# A helical minibinder against a Methylopila response regulator

The starting design was a 63-residue minibinder that laid two helices across a largely helical face of its target, a two-component response regulator from Methylopila sp. Yamaguchi.

Target sequence: MRPMSEKNGIGHLRSVDHETEWPVARLVRELCTAGVPVMAPFRVLILEDDAILALDLETIVCCWTDAEVTACRSIAQARKALTGGFDLALLDIDVVDGKSYEFAESLRSSKLPFAFVSGAMQDDCPETLRDVAFIPKPYTQRAIESIVASAAGGRRHP

Starting binder: QTIPERLEQRRQAIRRLIRLKIKAQVSDPEEQERRIEEFNRRLDEEFDEMEAILLEEERRRQQ

Backbone model:
Amino acid sequence: MRPMSEKNGIGHLRSVDHETEWPVARLVRELCTAGVPVMAPFRVLILEDDAILALDLETIVCCWTDAEVTACRSIAQARKALTGGFDLALLDIDVVDGKSYEFAESLRSSKLPFAFVSGAMQDDCPETLRDVAFIPKPYTQRAIESIVASAAGGRRHP
Amino acid sequence: QTIPERLEQRRQAIRRLIRLKIKAQVSDPEEQERRIEEFNRRLDEEFDEMEAILLEEERRRQQ
């Protein structure tokens, strides 16, 4: 009864901010990390402006691995979040502030592994991005798990 | 699809994932079911709140 209810604490006004995480996402994360304390978590950035799909992606990632997920609704928000360091990014192409292609190119330059999760056409991607892993929407849980597993197996924590 | 329909699909998907996760973490079948039931109760509360917020946001955009 109290999940997204307003609170006295600063930064708890989730629905008003739209940039704070949903309490349901925290609930899922609480379960997924119970009994597996990892000091250097696998960090995943999710760029998806649909709140329901963002929750779904975060849930799959958290249940597959002991990951710290940062969900961003815009390219601008994702750029700000990058200062925190990440092991994998899952990117929608079409979001509220445009196409994520230039953002994806910056991830390639910094050697951060990423994949597209999008309803856009892979063949419409710039040539430099056509070899990037591409999961079309509607996606399956297994497809997302496979991308995460590949990145976790080949990635060292910074 | 409507916001309630989309949320219900995701709620059921999360229930399935959580059940699998709890069964992998806990060996006692009675404790498994207790934790699943408690989690599902909290999940329902959170989804009801998310639904209410998203429907209100949708209503405001249409006005």
């Amino acid at each position: 009864m109290r999940p997204m209810s307003e609170k006295n604490g600063i930064g708890h006004l989730r629905s008003v901010d739209h940039e704070t995480e949903w309490p349901v996402a925290r609930l899922v994360r609480e379960l997924c990390t119970a009994g597996v304390p990892v000091m250097a978590p696998f960090r995943v950035l999710i760029l998806e402006d649909d709140a329901i799909l963002a929750l779904d992606l975060e849930t799959i990632v958290c249940c597959w691995t002991d990951a710290e997920v940062t969900a961003c609704r815009s390219i601008a928000q994702a750029r700000k979040a990058l200062t925190g360091g990440f092991d994998l990014a899952l990117l929608d192409i079409d979001v509220v502030d445009g196409k994520s292609y230039e953002f994806a190119e910056s991830l390639r330059s910094s050697k951060l592994p990423f994949a597209f999760v999008s309803g856009a056409m892979q063949d419409d991607c710039p040539e430099t991005l056509r070899d990037v892993a591409f999961i079309p929407k509607p996606y399956t849980q297994r497809a997302i798990e496979s991308i995460v597993a590949s990145a976790a197996g080949g990635r060292r924590h910074p | 699809q409507t916001i309630p329909e989309r949320l219900e699909q995701r709620r059921q998907a999360i229930r399935r994932l959580i059940r699998l996760k709890i069964k992998a973490q806990v060996s006692d079948p009675e404790e498994q079911e207790r934790r699943i039931e408690e989690f599902n109760r909290r999940l329902d509360e959170e989804f009801d709140e998310m639904e209410a917020i998203l429907l209100e946001e949708e209503r405001r955009r249409q006005q």

All structures and outcomes described here were computed, so they express the predicted quality of an interface and rest on no experiment.

On binder helix 1, Arg6 and Arg10 formed salt bridges with target Asp50 and Asp56, while Lys21, farther along, lay against target Leu31 and Cys32. Helix 2 covered a mostly nonpolar strip, running from target Leu27 past Val24 to Trp22 and Ile52. Each design was compared with its parent, the best design up to that point.

## Around target Asp56 and Leu27

Arg10→Gln, in binder helix 1, brought a large predicted gain. The arginine had touched target Ile52 and paired with Asp56; glutamine stayed against Asp56 and hydrogen-bonded to it. A shorter, neutral polar group apparently suited this spot better than a long, charged one. This design became the parent.

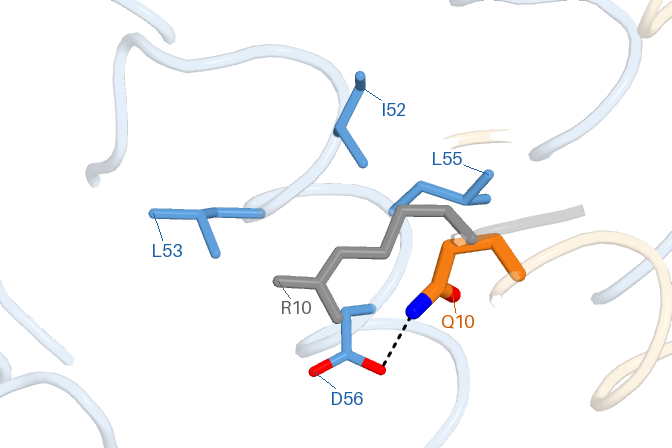
Arg10→Gln, with the old side chain in gray, the new one in orange, and target Ile52, Leu53, Leu55 and Asp56 in blue. Dashes in these pictures mark polar contacts in a single prediction; some don't hold up in repeat predictions, and the text doesn't count them.

Phe39→Met, in helix 2, left predicted binding essentially unchanged. Methionine covered target Leu27 and Leu31 as the ring had, although binder Arg42 lost contact with target Leu27. An aromatic group seemed unnecessary here, and the parent was retained.

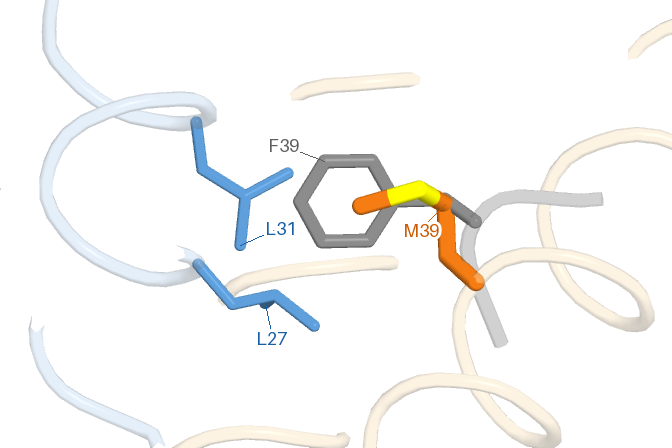
Phe39→Met beside target Leu27 and Leu31.

## The middle of the two helices

With Phe47→Lys and Glu49→Lys, both in helix 2, computed binding went down steeply, and no reliable pose emerged. Binder Phe47 had rested on target Val24 and Leu55, whereas Glu49 had no steady partner. Placing a charge against that nonpolar patch was a plausible cause, but the mutations were not separated.

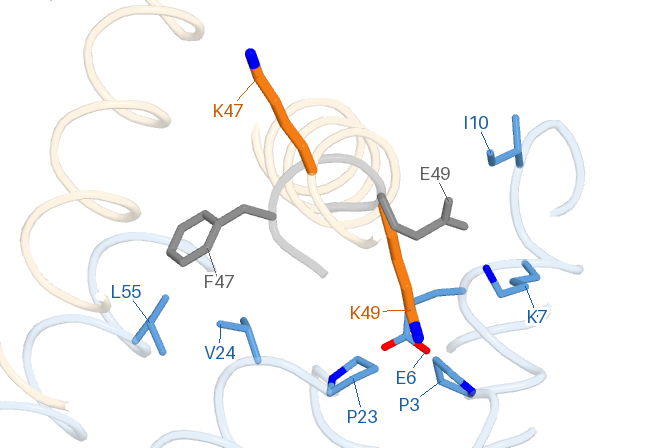
Phe47→Lys and Glu49→Lys laid onto the parent's pose, with target residues including Pro23, Val24 and Leu55.

Leu17→Met in helix 1 and Glu49→Arg in helix 2 made no appreciable difference to predicted affinity. Position 17 kept target Cys63 and exchanged Leu31 for Trp64, while binder Ile22 picked up target Leu31. Position 49 still had no steady contact. The exchanges may have balanced out, and neither mutation was kept.

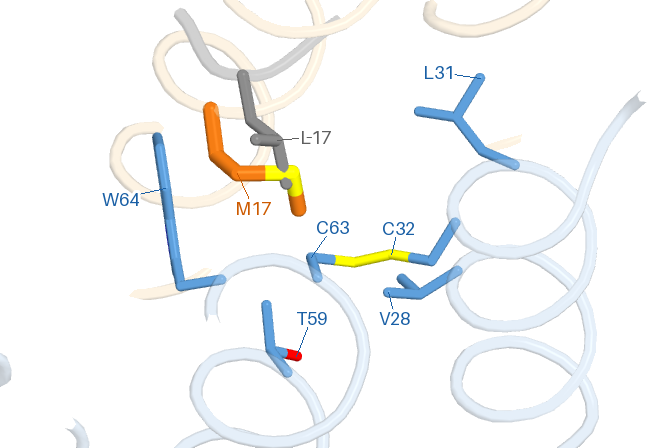
Leu17→Met among target residues including Leu31, Cys63 and Trp64.

Combining Phe39→Ala with Glu46→Ile in helix 2 produced a large predicted loss. Alanine gave up target Leu31 and only grazed Leu27, while isoleucine touched target Pro23 and Val24 as glutamate had. Binder Arg42 also left target Leu27 and came near the like-charged Arg26. Lost packing, the lost acid at position 46, or both could have been responsible.

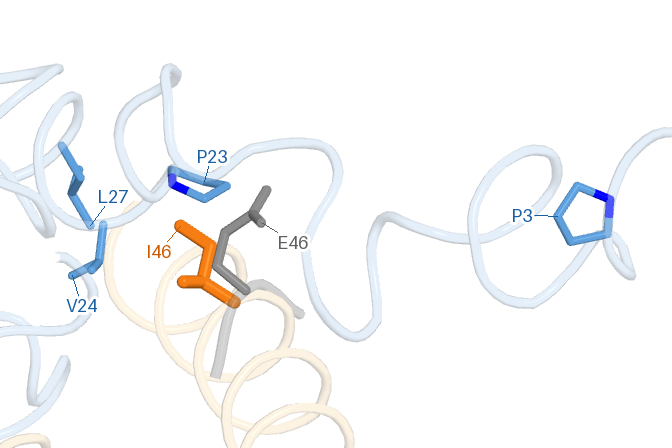
Glu46→Ile with target Pro3, Pro23, Val24 and Leu27.

## The binder's ends and the surface near target Ile52

Predicted binding stayed about level after Arg60→Phe, near the end of helix 2. Arginine had leaned on target Leu13, and phenylalanine found no lasting partner, suggesting that this peripheral contact mattered little. The parent stood.

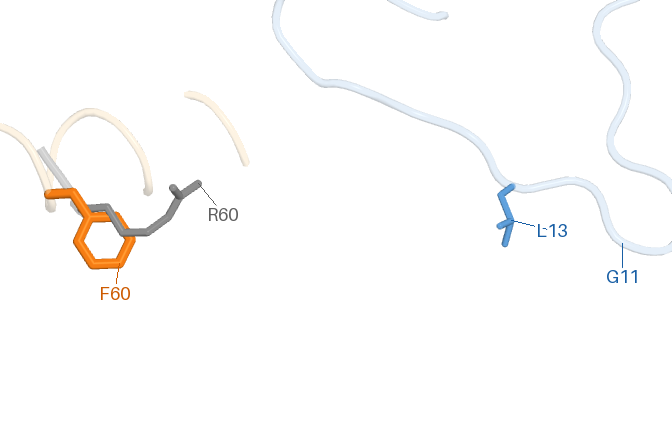
Arg60→Phe with target Gly11 and Leu13.

Gln10→Phe, in helix 1, sharply decreased predicted affinity. The ring spread over target Leu55, Asp56 and Thr59 but could not supply the hydrogen bond to Asp56, and binder Phe47 lost its contact with target Leu55. Together with the arginine result, this suggested that position 10 needed a hydrogen-bond donor of moderate size.

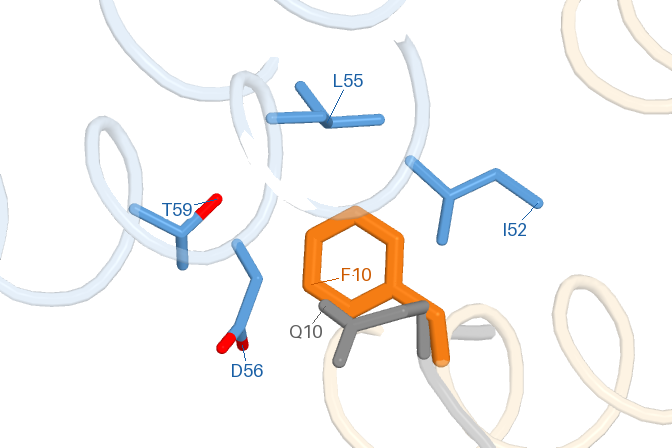
Gln10→Phe with target Ile52, Leu55, Asp56 and Thr59.

The pairing of Leu7→Val in helix 1 with Glu57→Leu in helix 2 reduced predicted binding. The shorter valine scarcely reached target Ile52, on which leucine had rested, and neither side chain at position 57 had a steady contact. Poorer coverage of Ile52 was the likelier explanation, apparently outweighing a new salt bridge from binder Lys21 to target Asp66.

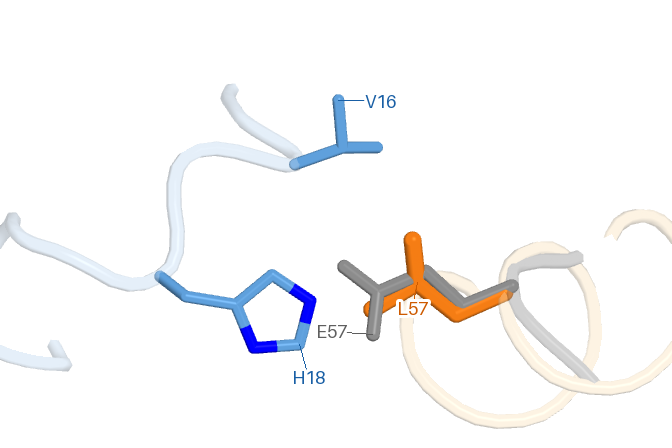
Glu57→Leu with target Val16 and His18, the parent laid onto the new pose.

## Charged positions bordering the nonpolar strip

Arg35→Ile together with Glu46→Ile, both in helix 2, sent computed binding far down. Position 35 had no steady contact before or after. Binder Ile46 added target Leu27 to its contacts with Pro23 and Val24, and the pose shifted. Two heavy losses now shared Glu46→Ile, which cast suspicion on replacing this acid with a branched hydrocarbon, though neither design isolated it.

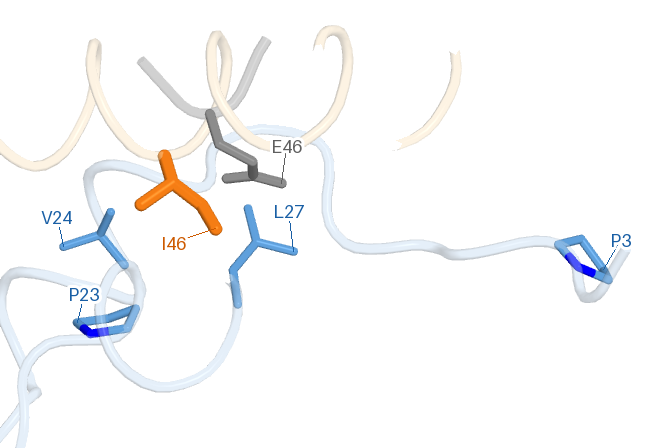
Glu46→Ile near target Pro3, Pro23, Val24 and Leu27.

Arg6→Trp, early in helix 1, gave a large predicted loss, and the binder could not be placed with confidence. Arginine had both paired with target Asp50 and lain against Ile52. Tryptophan offered bulk without charge, so the salt bridge, the slimmer shape, or both probably helped to locate this end of the helix.

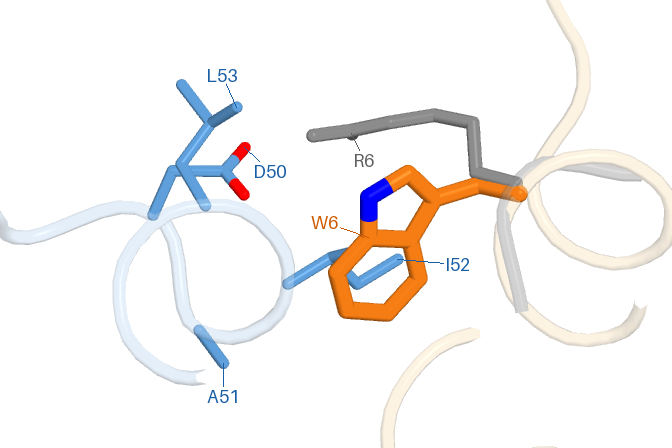
Arg6→Trp laid onto the parent's pose, with target Asp50, Ala51, Ile52 and Leu53.

With Arg42→Glu and Phe47→Leu in helix 2, predicted affinity increased. Position 42 still touched target Leu27 but lost its salt bridge to Glu30, and position 47 kept target Val24 while releasing Leu55. Elsewhere, binder Gln10 reached target Leu55, binder Ile22 met target Leu31, and binder Lys21 paired with target Asp66. The smaller leucine may have let helix 1 settle more closely, although its own share was unknown. Both mutations were carried forward.

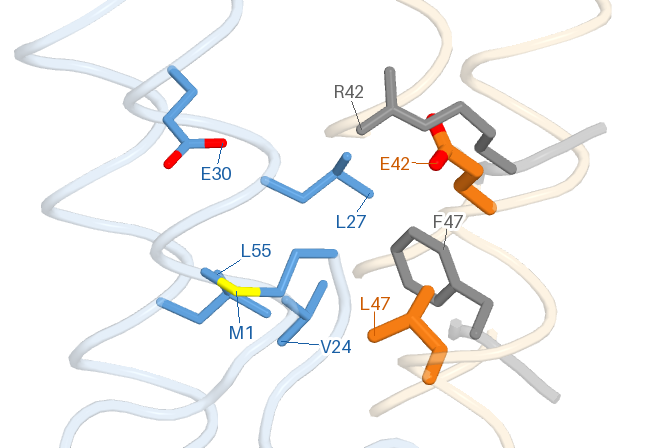
Arg42→Glu and Phe47→Leu with target residues including Val24, Leu27, Glu30 and Leu55.

Ile3→Met, Arg16→Asn and Gln25→Phe in helix 1, combined with Glu42→Gly in helix 2, greatly reduced predicted binding and left the pose uncertain. In the parent, binder Ile3 had brushed target Ile52, and binder Glu42 had lain on target Leu27. Binder Arg16 and Gln25 had hydrogen-bonded to target Gln141 and the Leu31 backbone, respectively. Lost hydrogen bonds or a helix loosened by glycine could have contributed, but no single mutation could be blamed.

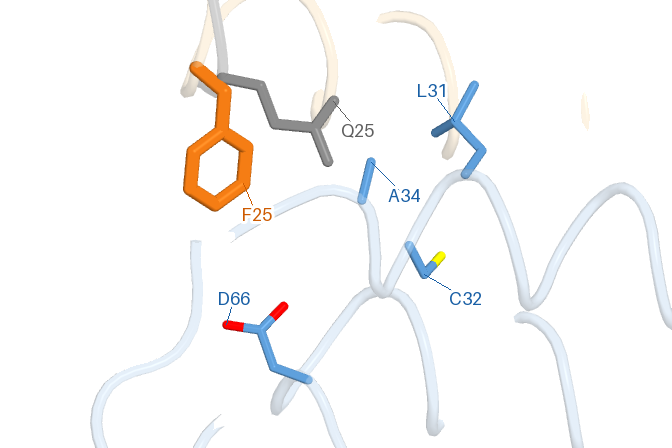
Gln25→Phe laid onto the parent's pose, with target Leu31, Cys32, Ala34 and Asp66.

## The target loops at Trp22 and Asp66

A design carrying Glu45→Ala and Met50→Tyr in helix 2 showed a large predicted loss. Position 45 made no steady contact in either form. Methionine had nestled among target Trp22, Ala51, Ile52 and Leu55; tyrosine kept Trp22 and Leu55 and hydrogen-bonded to the Ala51 backbone, but lost Ile52. Binder Lys21 and Gln25 also lost their contacts with target Leu31. The rigid ring may have unseated the binder where a flexible chain had fitted.

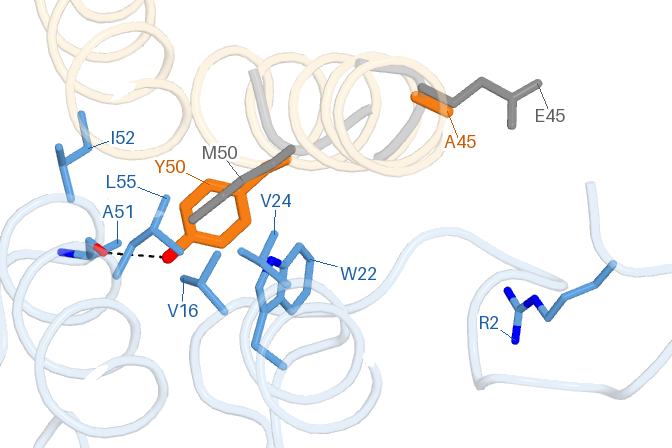
Glu45→Ala and Met50→Tyr with target residues including Trp22, Ala51, Ile52 and Leu55.

After Lys21→Leu, in helix 1, computed binding went down markedly. Leucine preserved the packing against target Leu31 and Cys32 but could not form the salt bridge to Asp66. Binder Gln10 and Ile14 also came away from target Leu55, and Ile14 from target Thr59. Nonpolar contact alone seemed a poor substitute for the reach and charge of lysine.

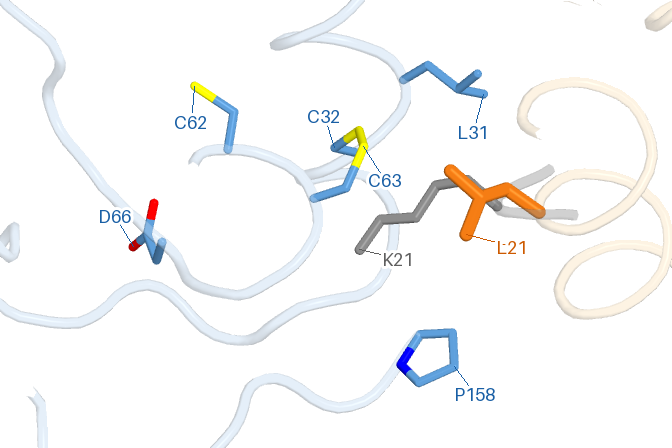
Lys21→Leu with target residues including Leu31, Cys32 and Asp66.

## Along the target helix from Pro23 to Cys32

Phe39→Glu, Glu42→Arg, Glu46→Asp and Glu58→Gln, all in helix 2, together improved predicted binding. Binder Glu39 only skimmed target Leu27, where phenylalanine had covered Leu27, Val28 and Leu31. The restored Arg42 regained its salt bridge to target Glu30, despite lying near Arg26. Binder Asp46 touched target Pro23 as well as Val24, and position 58 remained without a steady partner.

In helix 1, Leu17 gained target Val28 and Leu31, and Gln10 gained target Ile52, although Ile14, Ile18 and Lys21 gave up some packing. Binder Leu17 may thus have taken over surface vacated by the ring. No mutation could be credited alone, and all four passed into the new parent.

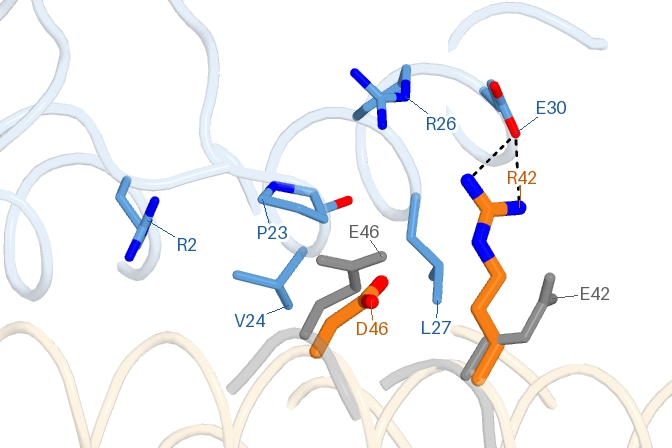
Glu42→Arg and Glu46→Asp with target residues including Pro23, Val24, Arg26, Leu27 and Glu30.

Lys21→Phe in helix 1, with Leu47→Phe in helix 2, strongly decreased predicted affinity and yielded no dependable pose. Lysine had touched target Leu31, Cys62 and His157, hydrogen-bonded to the Cys62 backbone and paired with Asp66; leucine had rested on target Val24. Since earlier parents had accommodated Phe47, losing the polar contacts of lysine was the more likely cause, in keeping with Lys21→Leu.

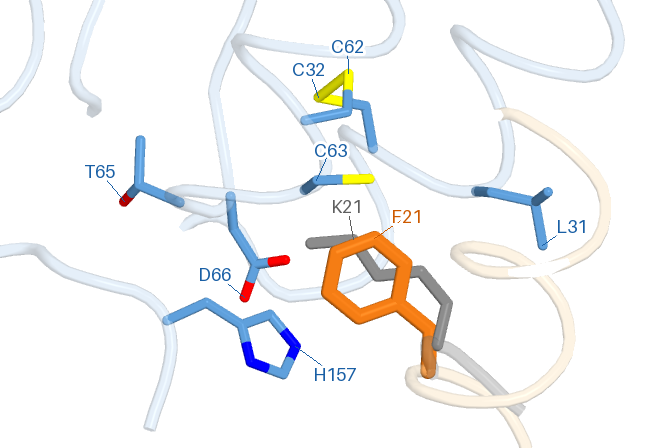
Lys21→Phe laid onto the parent's pose, with target residues including Leu31, Cys62, Asp66 and His157.

## The interface as a whole

The best design carried Arg10→Gln, Phe39→Glu, Glu46→Asp, Phe47→Leu and Glu58→Gln, with position 42 back at its original arginine. It showed a large predicted gain over the start, and its interface was modelled with confidence.

Final binder: QTIPERLEQQRQAIRRLIRLKIKAQVSDPEEQERRIEEENRRLDEDLDEMEAILLEEQRRRQQ

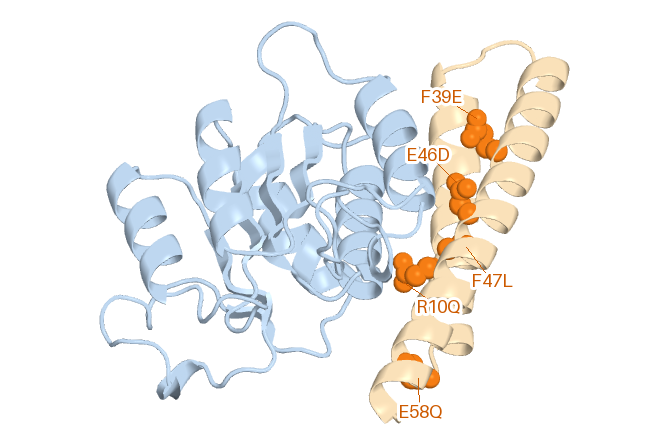
The final complex, with the target in pale blue, the binder in pale orange, and side chains that differ from the start as orange spheres.

On helix 1, the predictions favored polar side chains matched to the target's acids: Arg6 for Asp50, the compact donor Gln10 for Asp56, and Lys21 for Asp66. Among them, binder Leu7, Ile14 and Leu17 supplied aliphatic packing against target Ile52, Leu55, Val28 and Leu31. On helix 2, they favored flexible Met50 against target Trp22 and Ile52, nonpolar Leu47 against target Val24, and an acid at position 46, although this evidence came from combined mutations. Position 39 did not need a ring.

The predictions argued most clearly against hydrophobic replacements at binder positions 6, 10 and 21. With less certainty, they also disfavored a shorter side chain at 7, isoleucine at 46, lysine at 47 and tyrosine at 50. In the models, this target preferred moderately sized nonpolar groups bordered by well-placed polar partners over added aromatic bulk.